A tryptophan in a surface loop, beside a helix and close to two phenylalanines, is the most distinctive residue of this site. The target is a bacterial pyridoxamine 5'-phosphate oxidase N-terminal domain-containing protein, and the binder is a 67-residue minibinder. All structures and binding effects here are predicted in silico, not measured.

Target sequence: MAKKIKKEDVLKFLKKHFIMEIATISKNKPQASVVLYYIDDNFNIYFETHKETYKSKNLLKNPSISLTIWEHSKMLVQADGTTSVVKNKKRQHEIMDKLAESASMDEGFWPPLFRTGGKKYILFKIKPNWIRALDLVEKNITSKETPFVEIKF

Starting binder: MTKKQKEIVKASRKIPLQELSKEIVEKTISEIVKESSKIKDEKEATRFLLYKLYRVMLRNGILFFFV

This is the structural model for those sequences.
Amino acid sequence: MAKKIKKEDVLKFLKKHFIMEIATISKNKPQASVVLYYIDDNFNIYFETHKETYKSKNLLKNPSISLTIWEHSKMLVQADGTTSVVKNKKRQHEIMDKLAESASMDEGFWPPLFRTGGKKYILFKIKPNWIRALDLVEKNITSKETPFVEIKF
Amino acid sequence: MTKKQKEIVKASRKIPLQELSKEIVEKTISEIVKESSKIKDEKEATRFLLYKLYRVMLRNGILFFFV
């Protein structure tokens, strides 16, 4: 009766979304923000932001990050990971193209909220330490089992 | 083009693309529109138009955020 979601189902869900909430650390305080993302086939997650944002400054001092991606009645995904900066220009352009592709999936994203950053951008790669997912499809929900499926890296 | 596509194109001409001349911006947009007009499926054509516009924006230092 209840279906268990698999790693492949989680990746499929994540590839259909392009907005995530992230949490970064400033000293002993968490800070939340929202970013556009792209996810590859290995669960690595990429986003671009302005170099001078709090999220950028936080991640440059402490690369630990937490994130959520969810859709009501579909799935809730949570993850912890470690960030690094993508510096190679060819790789940056490849990721920018992927971010553009992700944003184009939903006409409702137009018009984008944007700022001119010029050369003051940073691309971050998130390597997840773990991902867990909760299946929110009503017919799959049971009271007898742990609601999360965990993926370790 | 559909009404939605025309609105997207009109608005895109106002985006300040870093270091590109107005002539280059117009040529780029015209090429994107020409390419998208070859796609018969309306939804697929709109997605393609948005993809190409976002790609130009991101590669030219326009940063997206969602609030």
């Amino acid at each position: 009766m209840a279906k268990k979601i698999k790693k492949e189902d989680v990746l499929k869900f994540l590839k259909k979304h392009f907005i995530m909430e992230i949490a970064t650390i400033s000293k002993n305080k968490p800070q939340a923000s929202v970013v556009l993302y792209y996810i590859d086939d290995n669960f690595n997650i990429y986003f671009e932001t302005h170099k001078e944002t709090y999220k950028s400054k936080n991640l440059l001092k402490n690369p630990s990050i937490s994130l959520t991606i969810w859709e009501h009645s579909k799935m809730l995904v949570q993850a912890d990971g470690t960030t690094s900066v993508v510096k190679n220009k060819k790789r940056q352009h490849e990721i920018m193209d992927k971010l553009a592709e992700s944003a184009s999936m939903d006409e409702g994203f137009w018009p984008p909220l944007f700022r001119t950053g010029g050369k003051k951008y940073i691309l971050f790669k998130i390597k997840p330490n773990w991902i867990r997912a909760l299946d929110l499809v009503e017919k799959n929900i049971t009271s007898k089992e742990t609601p999360f499926v965990e993926i370790k890296f | 083009m559909t009404k939605k596509q025309k609105e997207i194109v009109k608005a895109s001409r106002k985006i300040p693309l870093q270091e590109l001349s107005k002539e280059i911006v117009e040529k780029t947009i015209s090429e994107i529109v020409k390419e998208s007009s070859k796609i018969k499926d309306e939804k697929e054509a709109t997605r393609f138009l948005l993809y190409k516009l976002y790609r130009v924006m991101l590669r030219n230092g326009i940063l997206f955020f969602f609030v």

The binder lays its third helix against the target's helix, then follows a target loop with a short strand. Each candidate is made by editing the running best, initially the starting binder.

## Candidate 1: I15V+L58I

Binder I15, in a loop, touches target F114, while L58 in helix 3 rests against target M96, L99 and A100. I15V+L58I renders the binder less potent in the prediction.

Both new residues keep those partners, but hydrogen bonds from binder Y54 and G61 to the backbone of target W110 and G117, respectively, disappear. Isoleucine's branch near the backbone may suit the helix less well, though neither edit is isolated.

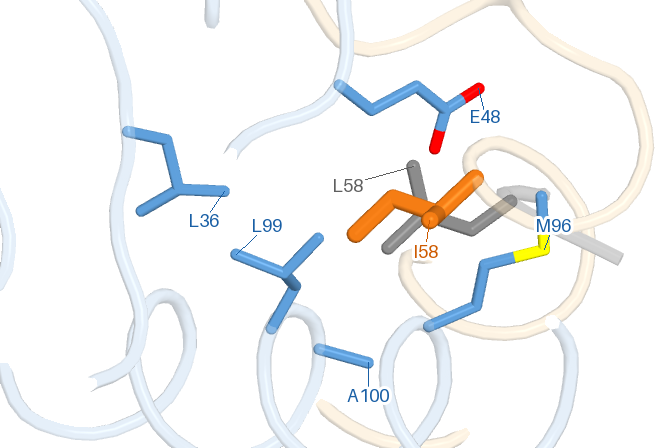
L58I near target M96, L99 and A100, with the old side chain gray, the new one orange and target residues blue. Each close-up shows one of several predicted models, with close polar atoms joined by dashes; the text follows the consensus of the predictions, so the two can differ.

## Candidate 2: L50M

Binder L50, in helix 3, contacts target S104, E107 and W110. Against the running best, L50M is predicted to be far worse.

The complex can no longer be modelled reliably. Methionine is similarly hydrophobic but more flexible, and may fill this space less snugly than leucine.

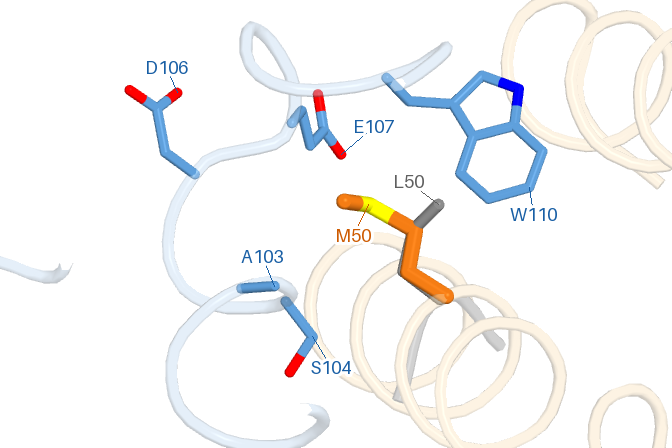
L50M beside target S104, E107 and W110.

## Candidate 3: K4H+M57I

Binder K4, in helix 1, grazes target E107 and W110, and M57 in helix 3 touches target F114. When it comes to K4H+M57I, predicted binding gets worse.

H4 only brushes target E107, while I57 still reaches target F114. The same hydrogen bonds vanish as in candidate 1, suggesting a small shift in seating that either edit could cause.

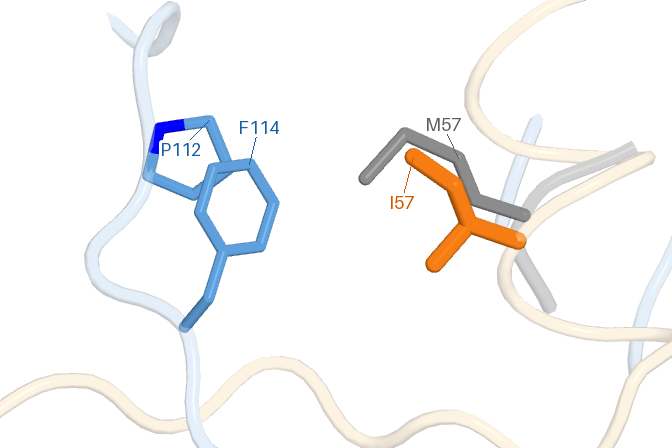
M57I beside target P112 and F114.

## Candidate 4: T28I+L53F

Binder T28 in helix 2 and L53 in helix 3 make no lasting contact with the target. T28I+L53F may render the binder less potent than the running best, the prediction says.

I28 stays clear, while F53 reaches target W110 and F114. However, binder P16 and I62 lose target F114, and Y54 loses its hydrogen bond. The added ring may displace useful contacts.

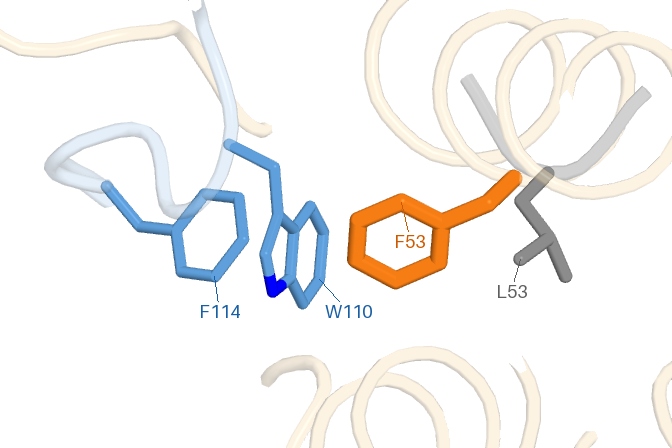
L53F beside target W110 and F114.

## Candidate 5: Y51K

Binder Y51, in helix 3, lies against target A100 and E101. Y51K renders the binder far less potent, as modelled.

No dependable binding arrangement emerges. Lysine could in principle pair with the glutamate, but this patch of helix probably benefits more from a broad ring covering it.

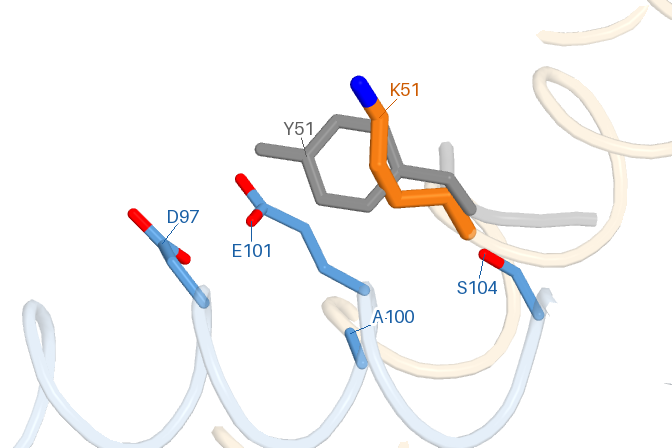
Y51K near target D97, A100 and E101.

## Candidate 6: I8L+V67L

Binder I8, in helix 1, leans on target W110, and the terminal V67 skims target L113. The computed comparison puts I8L+V67L far below the running best.

The binder's placement becomes uncertain. Both edits preserve hydrophobic character, so side-chain shape may matter at one or both positions.

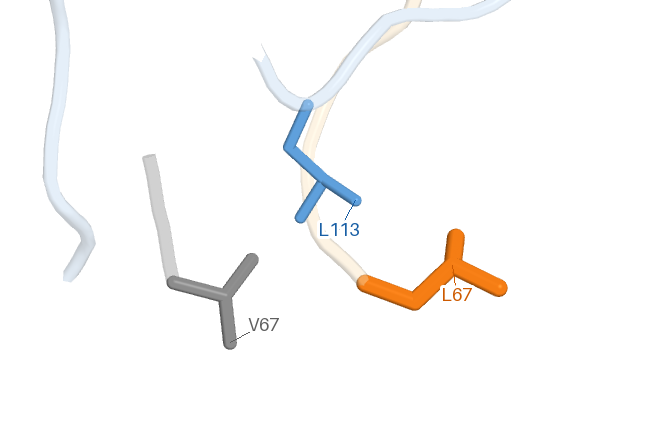
V67L near target L113, with the variant superimposed on the earlier design's pose.

## Candidate 7: Y54F+I62E

Binder Y54 nestles among target A100, A103, S104, F109, W110 and P112, hydrogen bonding to the W110 backbone. Binder I62, in the strand, touches target F114 and T116. With Y54F+I62E, predicted binding gets worse.

F54 keeps the ring contacts but lacks the bonding hydroxyl. E62 makes only glancing contact, and binder G61 loses its backbone bonds to target G117 and G118. Either the missing hydroxyl or a charge beside target F114 could be responsible.

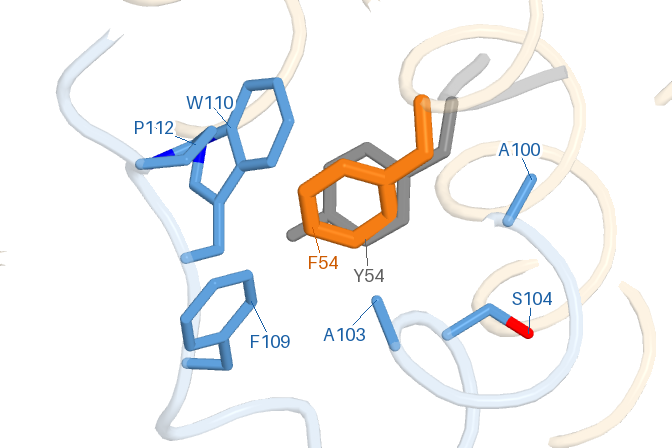
Y54F among target A100, F109, W110 and P112.

## Candidate 8: M57I+F66L

Binder M57 touches target F114, and F66, in the tail, contacts target I19, V34 and F109. M57I+F66L is expected to leave the binder far less potent than the running best.

There is no trustworthy complex to inspect. M57I has now appeared in two losing candidates, but never alone, so the blame remains unassigned.

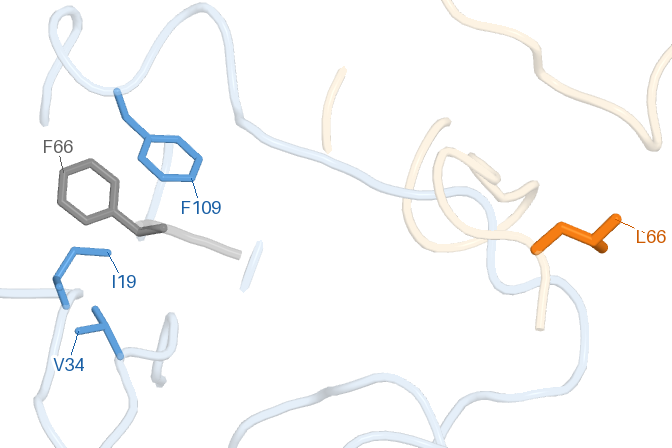
F66L near target I19, V34 and F109, with the variant superimposed on the earlier design's pose.

## Candidate 9: R55P

Binder R55, in helix 3, forms a salt bridge with target D97. R55P renders the binder far less potent in silico.

The binder finds no convincing position. Proline removes the charge and cannot donate a helical backbone hydrogen bond, so it probably disturbs the helix as well.

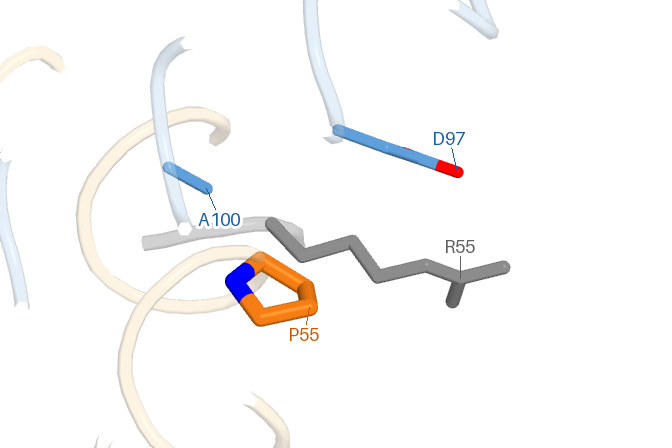
R55P near target D97 and A100, with the variant superimposed on the earlier design's pose.

## Candidate 10: R55E+L58N

Binder R55 pairs with target D97, while L58 covers target M96, L99 and A100. Compared with the running best, R55E+L58N is predicted to fare far worse.

The modelled interface is unreliable. Glutamate would repel the aspartate, and asparagine would put a polar amide on a hydrophobic patch. Either could explain the loss.

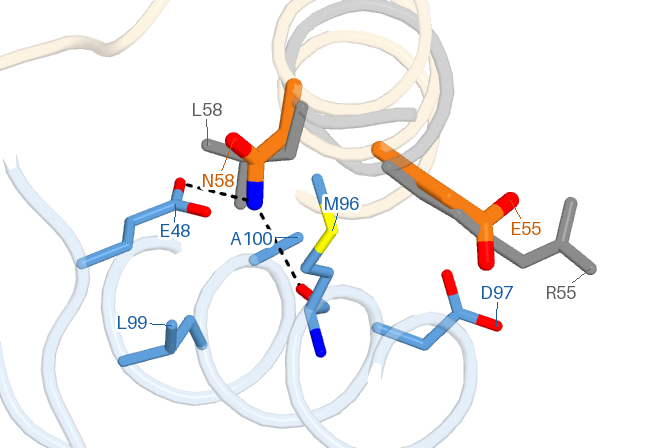
R55E and L58N near target M96, D97, L99 and A100.

## Candidate 11: L63I+F64A

In the binder's strand, L63 contacts target E48, H50, G117 and Y121 and shares a backbone hydrogen bond with target R115. Binder F64 touches target L36, F109 and P112. For L63I+F64A, computed binding gets worse.

I63 loses that bond and only grazes the target, A64 moves to target T49 and H50, and binder F65 takes over target L36 and F109. The strand seems to slip, perhaps because its anchoring ring is gone.

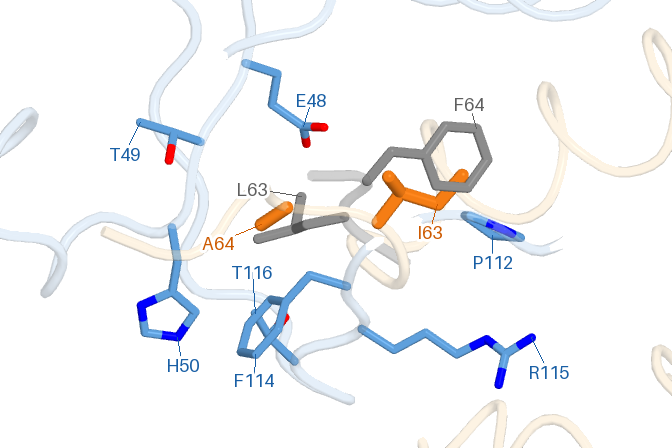
L63I and F64A near target T49, H50, P112 and F114.

## Candidate 12: I8M

Binder I8 rests on target W110. According to the prediction, I8M may make the binder far less potent than the running best.

Its position on the target is no longer well defined. Together with candidate 6, this suggests that isoleucine's compact shape suits the tryptophan or the binder's own fold.

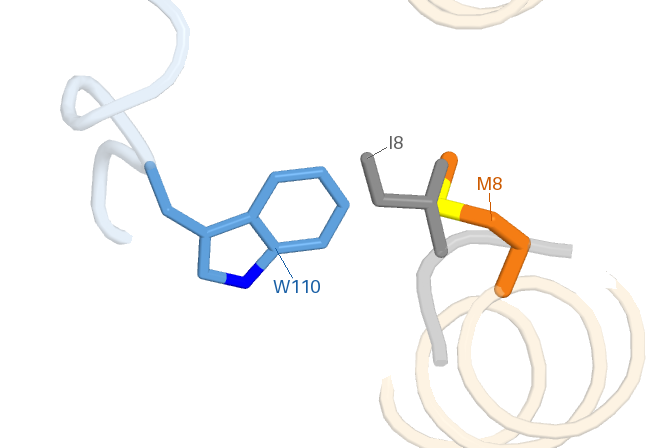
I8M beside target W110.

## Candidate 13: L63I

Binder L63 sits against target E48, H50, G117 and Y121, its backbone bonded to target R115. L63I renders the binder more potent in the prediction, and this candidate becomes the running best.

I63 keeps the bond and trades target E48 for T49, while binder P16 shifts from target F114 to T116. Isoleucine favors strands and may steady this one. F64A now looks the likely culprit in candidate 11.

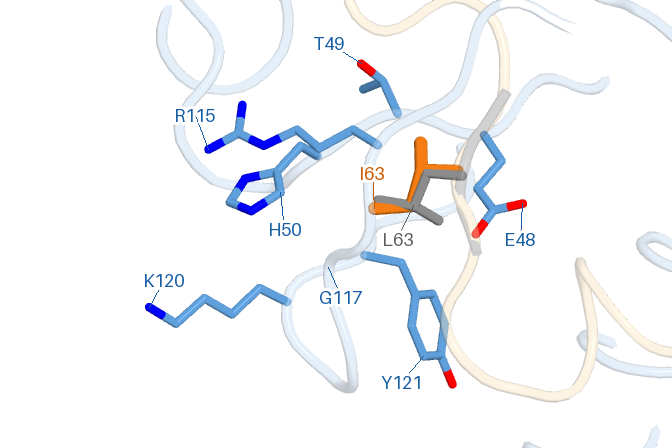
L63I among target T49, H50, R115, G117 and Y121.

## Candidate 14: A11P+F64L

Binder A11, in helix 1, touches target W110, and F64 now contacts target L36, F109, P112 and F114. Set against the running best, A11P+F64L is computed to be far worse.

No credible bound structure results. Proline may distort the helix, and leucine may underfill the ring's place, but their effects cannot be separated.

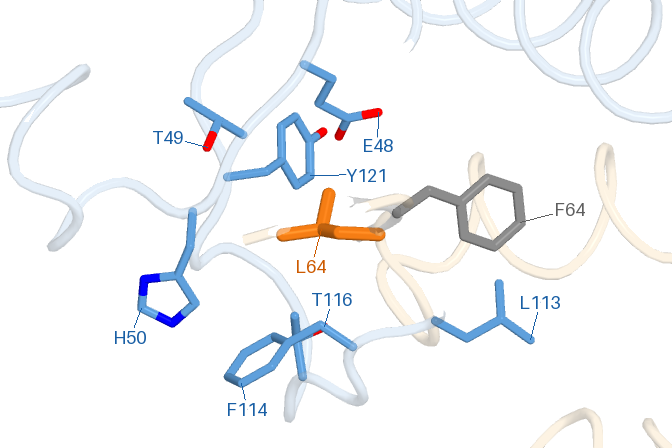
F64L with target H50, L113 and F114.

## Candidate 15: L50M

Binder L50 still meets target S104, E107 and W110, now with I63 in the strand. When it comes to L50M in this background, predicted binding gets worse.

M50 keeps target S104 and E107 but loses W110. Binder Y54 also loses its hydrogen bond, and F64 leaves target F109. The drop is smaller than in candidate 2, but both suggest that leucine fits better beside the tryptophan.

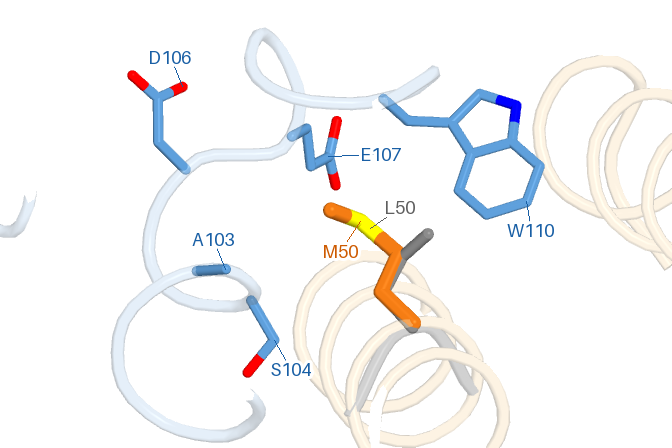
L50M near target S104, E107 and W110.

## Candidate 16: P16L+M57Y

Binder P16, in a loop, touches target T116, and M57 touches target F114. P16L+M57Y is expected to leave the binder about as potent as the running best, which is retained.

L16 drifts out of contact, Y57 brushes target W110, and binder Y54 loses its hydrogen bond. New contacts, from binder E19 to target T116 and binder I63 to target E48, may compensate.

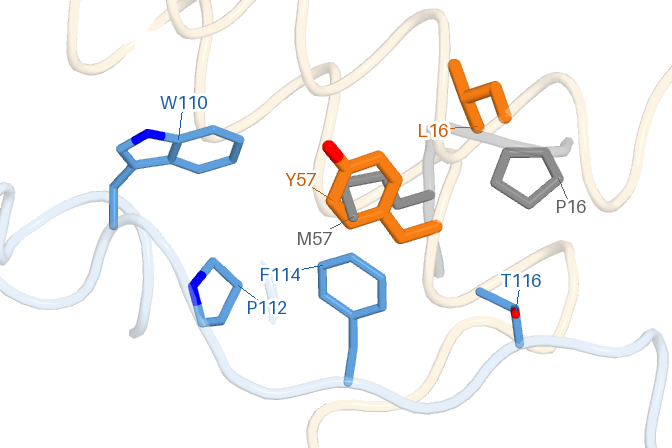
P16L and M57Y near target W110, F114 and T116.

## Candidate 17: I15V+M57F

Binder I15 and M57 both contact target F114. I15V+M57F renders the binder more potent, as modelled, and both edits join L63I in the running best.

V15 keeps target F114, F57 only skims target W110, and binder Y54 loses its hydrogen bond. These contacts do not explain the gain, and neither edit can take the credit alone. That bond is evidently not required for a predicted improvement.

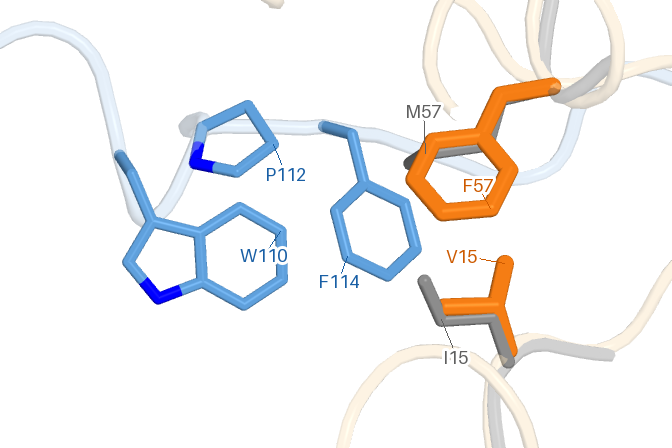
I15V and M57F near target W110, P112 and F114.

## Candidate 18: A11D+F66V

Binder A11 touches target W110, while F66 by now only grazes target L113. Relative to the running best, A11D+F66V is predicted to be better, and both edits are kept.

D11 makes just faint contact with target W110, but V66 settles against target I19, V34 and V35. Binder Y54 regains its hydrogen bond, F57 closes on target W110, and V67 meets target L113. Valine may let the tail seat better, although A11D could contribute too.

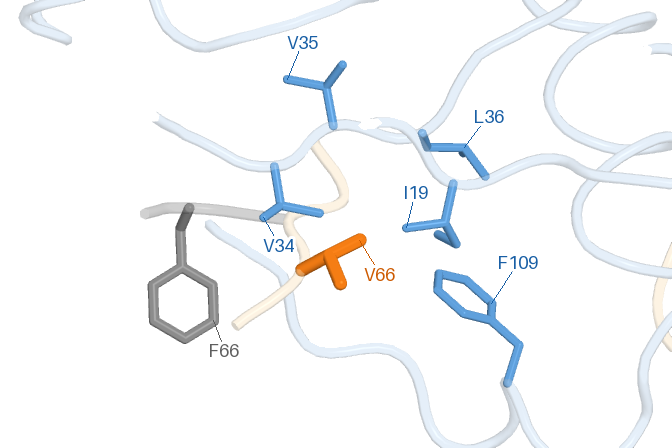
F66V near target I19, V34 and V35, with the old binder superimposed on the new pose.

## What this target wants

The overall best is candidate 18, carrying A11D+I15V+M57F+L63I+F66V. It is predicted to bind far better than the starting binder, with a confidently modelled interface.

Final binder: MTKKQKEIVKDSRKVPLQELSKEIVEKTISEIVKESSKIKDEKEATRFLLYKLYRVFLRNGIIFFVV

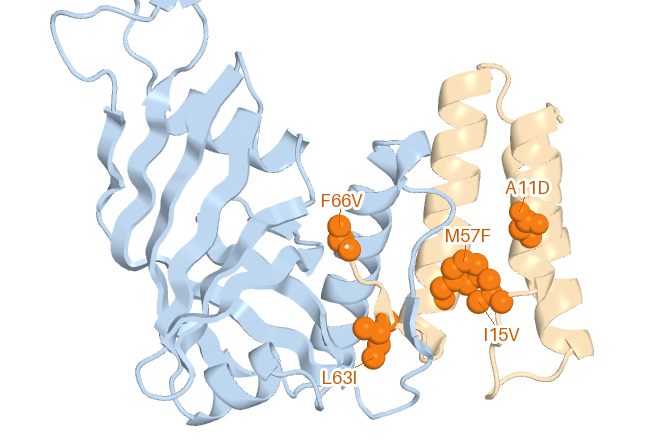
The whole final complex, with the target pale blue, the binder pale orange and side chains that differ from the start as orange spheres.

The predictions favor surrounding target W110 with well-fitted hydrophobic side chains: isoleucine at binder position 8, leucine at 50 and tyrosine at 54, whose hydroxyl can reach the target backbone. Along the target's helix, they favor an aromatic ring at binder 51, leucine at 58, and arginines at 55 and 59 facing target D97.

In the binder's strand and tail, the modelled interface uses backbone hydrogen bonds from G61, I63 and F65, a hydrophobic residue at 62, and phenylalanine at 64 against target L36, F109 and P112. Isoleucine at 63 is the only edit predicted to help on its own. Binder D11 with V66, and V15 with F57, are supported only as pairs.

The predictions argue against methionine at binder 8 or 50, lysine at 51 and proline within the helices. Less certainly, because these edits came in pairs, they discourage an acid at 55, polar residues at 58 or 62, and shrinking the ring at 64.